# A nanobody against a GNAT-family N-acetylglutamate synthase

A tyrosine on a strand was the only aromatic residue in a site otherwise built from helices and loops. The site belonged to a GNAT-family N-acetylglutamate synthase from Gammaproteobacteria, and the binder was a 118-residue nanobody. All structures and binding effects were computed rather than measured.

Target sequence: MTYNREGFSISNDESKVDVLRLKALLAGSYWAHDRDIDTITRSIKHSECFSLCDNDYFVGFARVVTDYSTFAYVADVIVDPDYRGKGLGKWLVDTVVNDARWKGQLMMLATDDAHALYERHGFSTSQKFMGINCR

Starting nanobody: QGQLVESGGGLVQPGGSLRLSCADAGDGFEYYQMAWYRQAPGKERELVARIYWNGKTEYADFVKGRFTISRDNAKSTLYLQMNSLKPEDTAMYYCARYVGTYRDDYYWGQGTRVTVSA

Co-folded model of the target and the binder:
Amino acid sequence: MTYNREGFSISNDESKVDVLRLKALLAGSYWAHDRDIDTITRSIKHSECFSLCDNDYFVGFARVVTDYSTFAYVADVIVDPDYRGKGLGKWLVDTVVNDARWKGQLMMLATDDAHALYERHGFSTSQKFMGINCR
Amino acid sequence: QGQLVESGGGLVQPGGSLRLSCADAGDGFEYYQMAWYRQAPGKERELVARIYWNGKTEYADFVKGRFTISRDNAKSTLYLQMNSLKPEDTAMYYCARYVGTYRDDYYWGQGTRVTVSA
């Protein structure tokens, strides 16, 4: 399934993930800066992935870990710094949140610094969630 | 970026077969989107087939099941099996690796010539 907007696209086709470009983007993140290529590849294979592209050029990503029935965990939301300020991140998150495969289910994510962004998409904090190895 | 070296071109009769190979001397072959393009004299370069990092393939409409793109990640080699060749398949065939800095940003091999004639 592909969504189009003025030369940009969001695709849920796993083959459209540019694995080396994704690694480079994640290297600039605080949560995944040291994640190796084998780990990235395994996470792609066990997730529903969303690739944001400028035509064929991979510029953004999100992935969802889900059982299609009871919950969806949203991870690795990232947009190329050179493409920020164009509403692409909002569009990517809107696309993920509204996907029919988990729309209306419990959706979860972790963020250190983007609370306001996700609150605009309907996320809120809850004291019910606990973690182990929270870094 | 590593050099791409094509081989396997040649002269073949209509209905014949050829197997093209492309050796990638660079690192990370298994993670690249790879493709075969062709260019006939006086024409623009056109996509023949594409293979993604996960093995998914796409073919141009003119291929019509006659060609098969494949990759051997252990040997860092891309292949194109061409069957039922027609005179219109005569062209220079190029191996391409998607570089990913902008749309249609490919690193190209030197090409291998395929000539289909009686």

Numbering is sequential along each chain and follows no antibody scheme. In the starting model, CDR1 lay against target Val19, Leu20 and Ile37. CDR2 followed the target's Asp13 to Val19 stretch and reached a nearby helix, while CDR3 met target Asn55 and Asp56. Each trial was built on, and compared with, the best design so far, called the incumbent.

## CDR3 and the edge of CDR1

In trial 1, the predicted interaction between the target and the T101L variant suffered. Thr101 of CDR3 had only grazed target Tyr57, and with leucine the binder could not be placed reliably. So light a contact did not explain the loss.

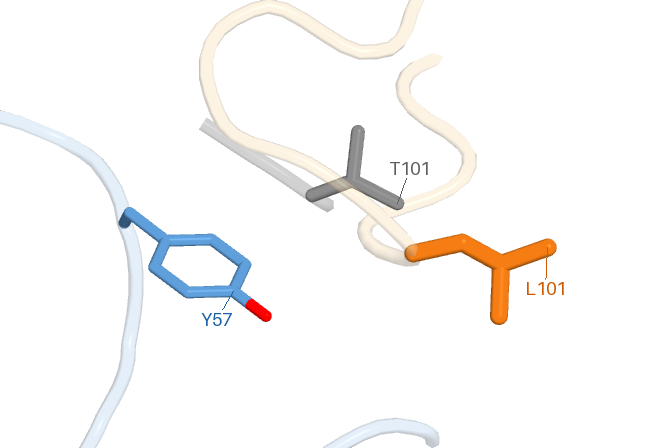
T101L beside target Tyr57, with the old side chain in gray, the new one in orange and the target residue in blue. Only one of the repeated predictions is pictured each time, with dashes for its possible hydrogen bonds; the text counts only contacts that most of the models share.

Once R103S was in the sequence, in trial 2, predicted affinity was lower. Arg103 of CDR3 had rested against target Asn55, and the variant had no dependable binding position. Serine may have been too short to preserve that contact.

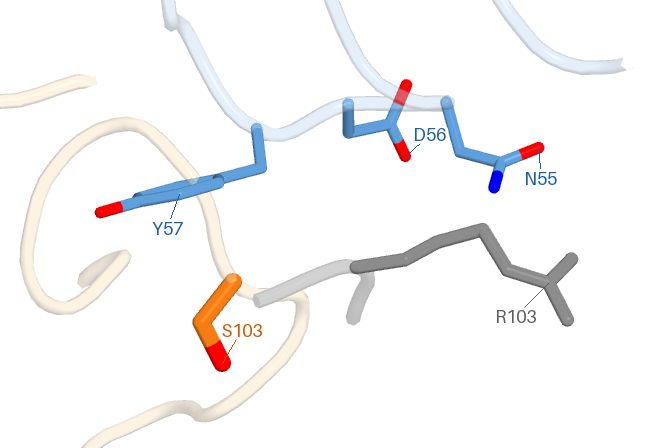
R103S laid onto the earlier design's pose, with target Asn55, Asp56 and Tyr57.

Trial 3 tested G28D, and the affinity prediction went up. Gly28 of CDR1 had no consistent partner, whereas aspartate lay against target Leu20. The added contact or a less flexible loop may have helped. This variant became the incumbent.

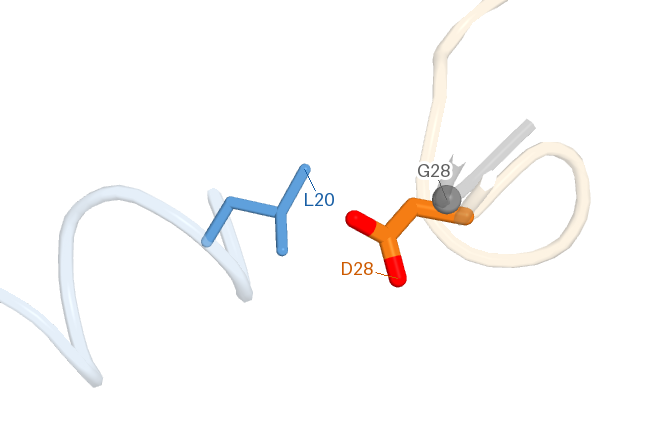
G28D with target Leu20.

With G100S, in trial 4, the modelled binder appeared to hold the target about as tightly. Gly100 of CDR3 had brushed target Tyr57, while serine hydrogen-bonded to target Asp18 and leaned on Arg21. A surface hydrogen bond competes with water, which could explain the lack of gain. The mutation was not kept.

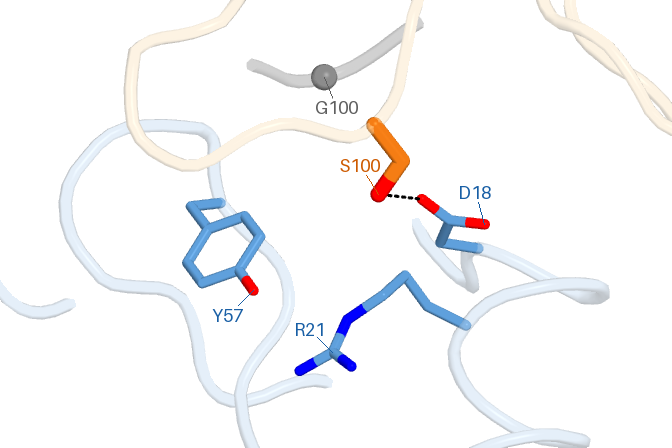
G100S with target Asp18, Arg21 and Tyr57.

## CDR2 and the flanking loops

Trial 5 paired N54Y with K56Y, and their predicted effect was to reduce binding sharply. Both original CDR2 residues had sat against target Ser15, and binder Lys56 had formed a salt bridge with target Asp13. The variant gave no reliable complex. Lost charge pairing and added bulk were both plausible causes, but neither mutation was tested alone.

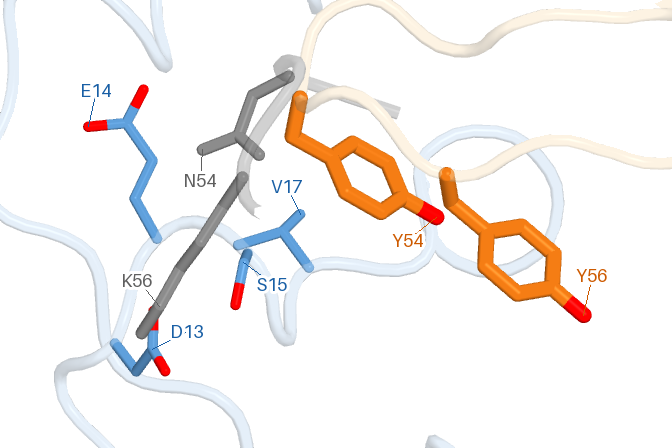
N54Y and K56Y with target Asp13, Glu14, Ser15 and Val17.

In trial 6, the G100L variant's computed interaction with the target suffered. Where glycine had skimmed target Tyr57, leucine added only a glancing contact with target Asp18, and binder Tyr98 lost its hydrogen bond to the backbone of target Asp56. The larger side chain may have displaced CDR3.

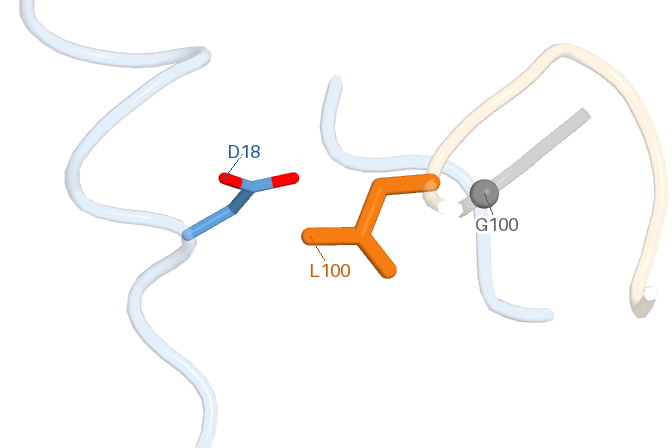
G100L with target Asp18.

Once trial 7 introduced W53F, expected affinity was far lower. Trp53 of CDR2 had hydrogen-bonded to the backbone of target Glu14 and Val17 and nestled among Glu14, Ser15, Val19, Thr41, Ile44 and Lys45. With phenylalanine, the binder's placement became uncertain. The smaller ring lacks the indole NH, so it probably sacrificed both fit and hydrogen bonding.

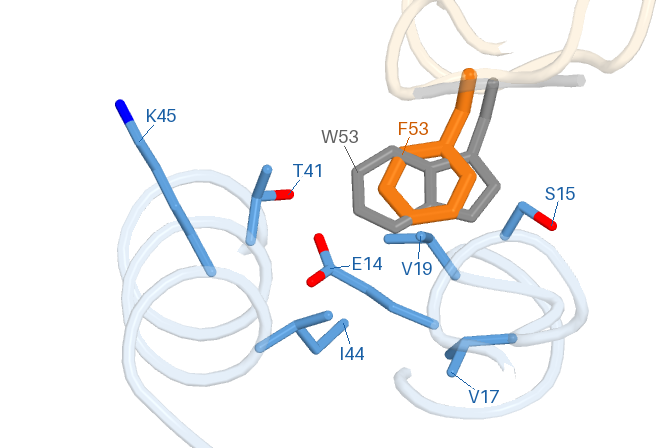
W53F with target Glu14, Ser15, Val17, Val19, Thr41, Ile44 and Lys45.

Trial 8 tested Y32Q, and the affinity prediction stayed about level. Tyr32 of CDR1 had rested on target Leu20, which glutamine hardly reached. Binder Tyr31 meanwhile gained contact with target Thr41, perhaps in compensation. The incumbent kept its tyrosine.

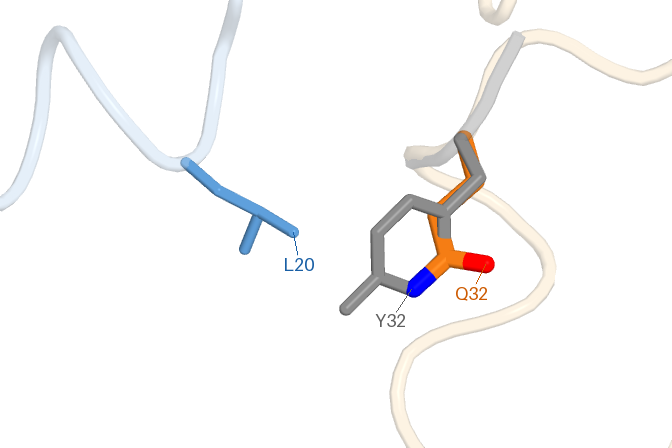
Y32Q with target Leu20.

With Y52S, in trial 9, the binder was predicted to bind much less tightly. Tyr52 of CDR2 had covered target Ser15 and hydrogen-bonded to target Lys16, and the variant found no trustworthy pose. Serine retained a hydroxyl but presumably lacked the ring's reach and surface.

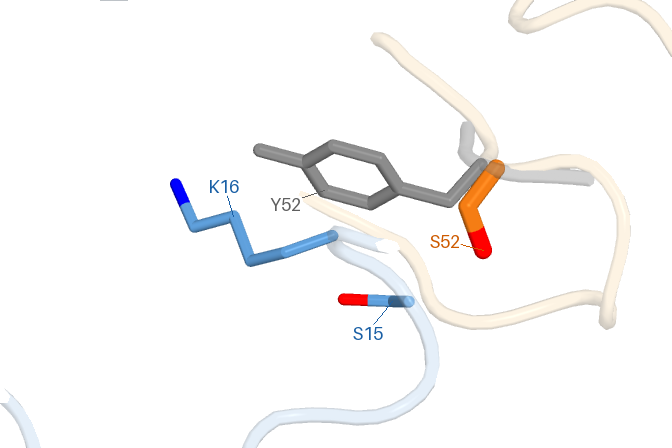
Y52S with target Ser15 and Lys16.

## CDR3 against target Asp18, Asp56 and Tyr57

What Y102P did to predicted binding in trial 10 was improve it. Binder Tyr102 had made no lasting contact, whereas proline settled against target Tyr57. Proline often pairs well with aromatic rings, and it may also have stiffened the loop. The variant became the incumbent, although binder Asp104 now sat near the like charge of target Asp56.

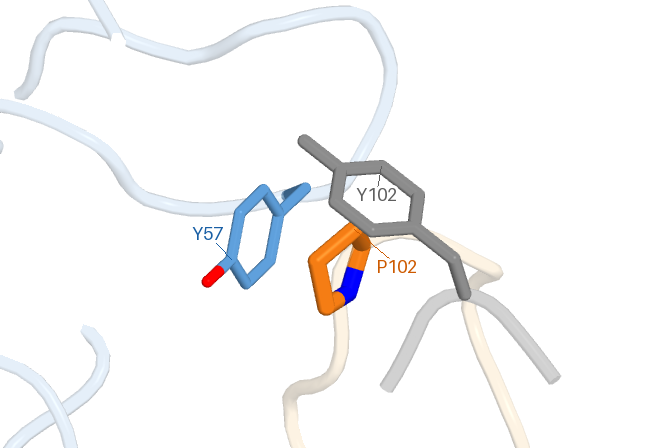
Y102P with target Tyr57, the old binder laid onto the new pose.

Trial 11 repeated G100S on this incumbent, and the modelled interaction was essentially unaffected. Glycine's faint contacts with target Asp18, Arg21 and Tyr57 gave way to a hydrogen bond with Asp18 and closer contact with Arg21. These again brought no clear advantage, and glycine stayed.

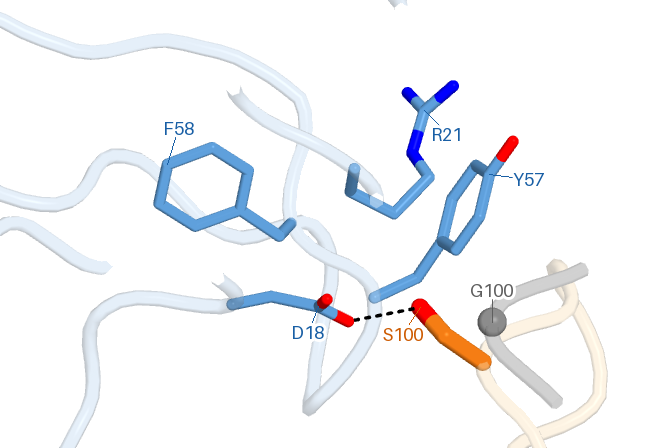
G100S with target Asp18, Arg21, Tyr57 and Phe58.

Once Y98R was in place, in trial 12, predicted affinity was higher. In the incumbent, binder Tyr98 had only skimmed target Asp18, Asp56 and Tyr57. Arginine hydrogen-bonded to the backbone of Asp56, and its positive charge probably suited this acidic patch. The mutation was carried forward.

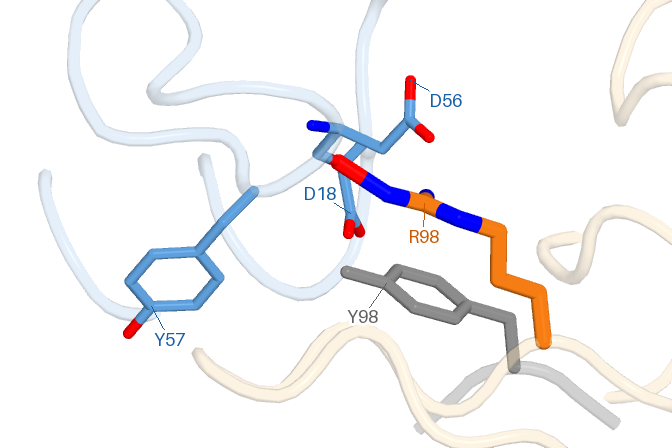
Y98R with target Asp18, Asp56 and Tyr57.

Trial 13 tested G100K, and the affinity prediction went down. Unlike glycine, lysine pressed against target Asp18 and Arg21 and formed a salt bridge with Asp18. Binder Arg98 also gained one with target Asp56. These contacts did not explain the decline, though the leucine result likewise suggested that large side chains were costly here.

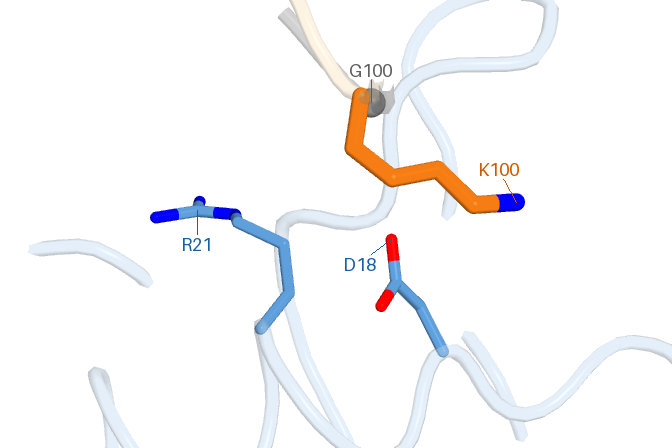
G100K with target Asp18 and Arg21.

## The target's helices and adjoining loops

With Y31N, in trial 14, the modelled binder appeared to bind less tightly. Tyr31 of CDR1 had spanned target Val19, Leu20 and Ile37, but asparagine reached only Val19 and Leu20. A small polar side chain probably covered this hydrophobic patch less well.

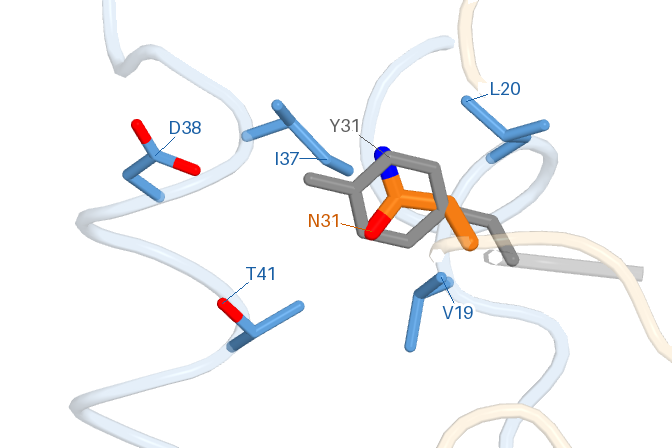
Y31N with target Val19, Leu20, Ile37, Asp38 and Thr41.

Trial 15 combined N54E and G100S, and their effect was a large reduction in predicted binding. Binder Asn54 had hydrogen-bonded to target Glu14. Glutamate lost that bond and brought a like charge near target Asp13, though it stayed against target Ser15. Binder Trp53 lost its own contact with Ser15, while binder Ser100 bonded to target Asp18 as before. Since G100S had been neutral on earlier incumbents, repulsion at position 54 seemed the likelier cause, but N54E was never tried alone.

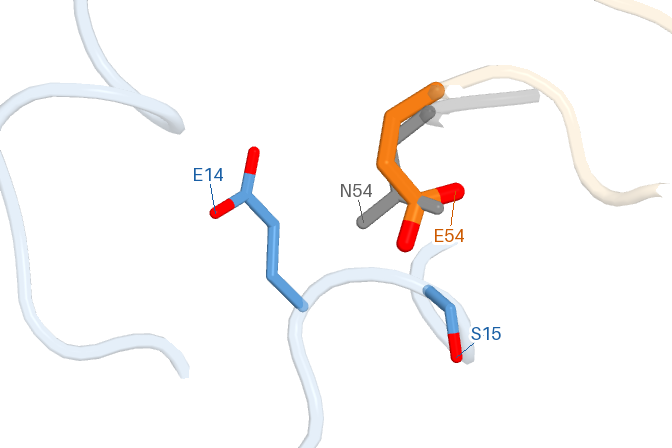
N54E with target Glu14 and Ser15.

In trial 16, the predicted interaction between the target and the Y31E variant suffered badly. Tyrosine's contacts with target Val19, Leu20 and Ile37 gave way to a complex that could not be modelled with confidence. Holding a charge against this nonpolar surface would plausibly cost more than placing neutral asparagine there.

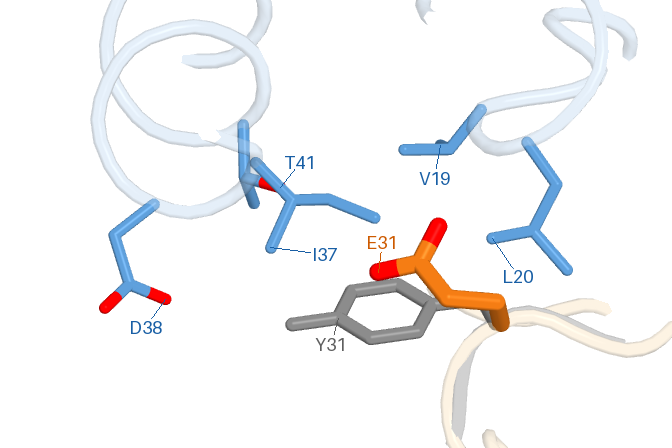
Y31E laid onto the earlier design's pose, with target Val19, Leu20, Ile37, Asp38 and Thr41.

Once trial 17 introduced Y52N, computed affinity was much lower. Asparagine still touched target Ser15 but lacked tyrosine's hydrogen bond to target Lys16, and binder Trp53 lost contact with Ser15. Together with Y52S, this suggested that short polar residues could neither reach Lys16 nor support the neighbouring tryptophan.

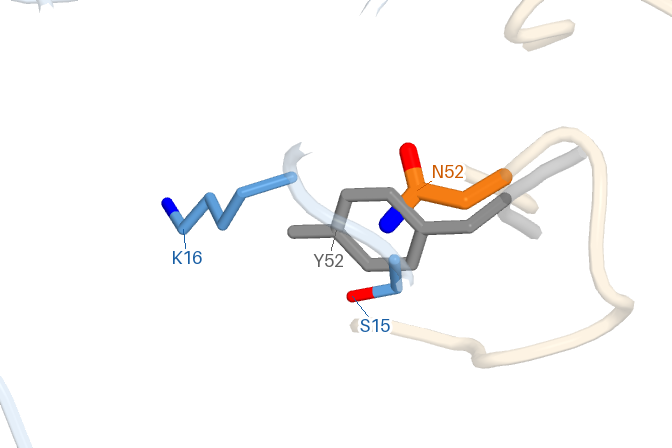
Y52N with target Ser15 and Lys16.

Trial 18 tested G100S with D104S, and the affinity prediction went up. Binder Ser100 replaced glycine's faint contacts with a hydrogen bond to target Asp18. Binder Asp104 had pressed against the similarly charged target Asp56, whereas serine only brushed Asp56 and Tyr57. Relief of that repulsion was a reasonable inference, although D104S was not isolated and the mutations may have worked together. Both were kept.

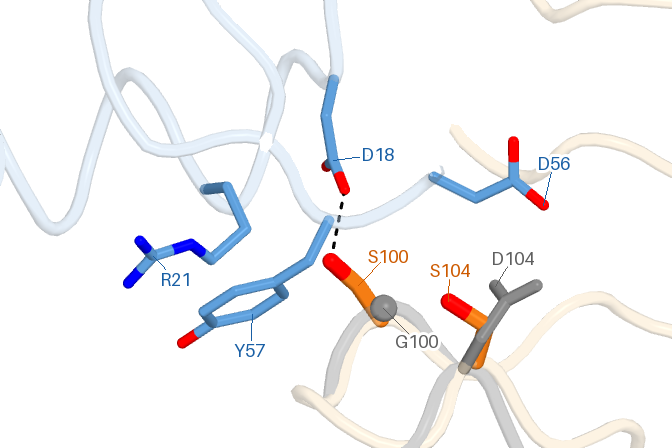
G100S and D104S with target Asp18, Arg21, Asp56 and Tyr57.

## The whole interface

The trial 18 variant was the best overall, with predicted binding far better than the start's and a confidently modelled interface. It carried G28D, Y98R, G100S, Y102P and D104S.

Final nanobody: QGQLVESGGGLVQPGGSLRLSCADAGDDFEYYQMAWYRQAPGKERELVARIYWNGKTEYADFVKGRFTISRDNAKSTLYLQMNSLKPEDTAMYYCARRVSTPRSDYYWGQGTRVTVSA

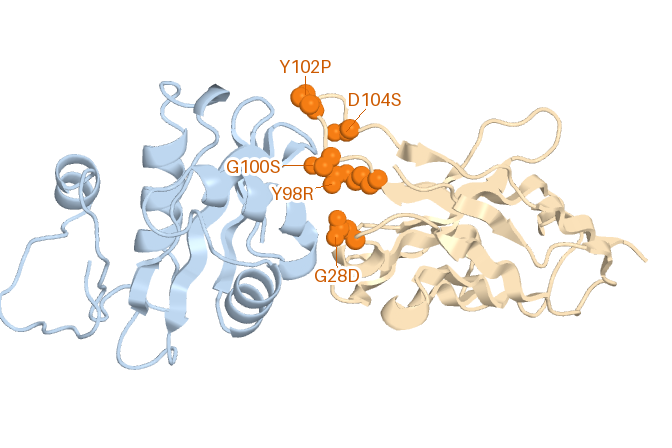
The final complex, with the target in pale blue, the binder in pale orange and the side chains that differ from the start as orange spheres.

The predictions favored an interface carried by aromatic binder residues: Trp53 between the target's Glu14 to Val19 segment and its Thr41 to Lys45 helix, Tyr52 reaching target Lys16, and Tyr31 covering the hydrophobic patch. Every replacement tried at these positions lowered predicted affinity, whereas binder Tyr32 could give way to glutamine. The models also favored keeping binder Asn54 and Lys56 beside target Glu14 and Asp13.

Around that core, the predictions preferred binder Asp28 on target Leu20, Arg98 by target Asp56, and Pro102 on target Tyr57. Elsewhere in CDR3 they favored glycine or serine at position 100, retention of Thr101 and Arg103, and neutral Ser104 when paired with Ser100. They argued against shrinking the core aromatics, placing acidic side chains near target Asp13, Asp56 or the patch under binder Tyr31, and adding bulk at binder position 100, even when it brought a salt bridge.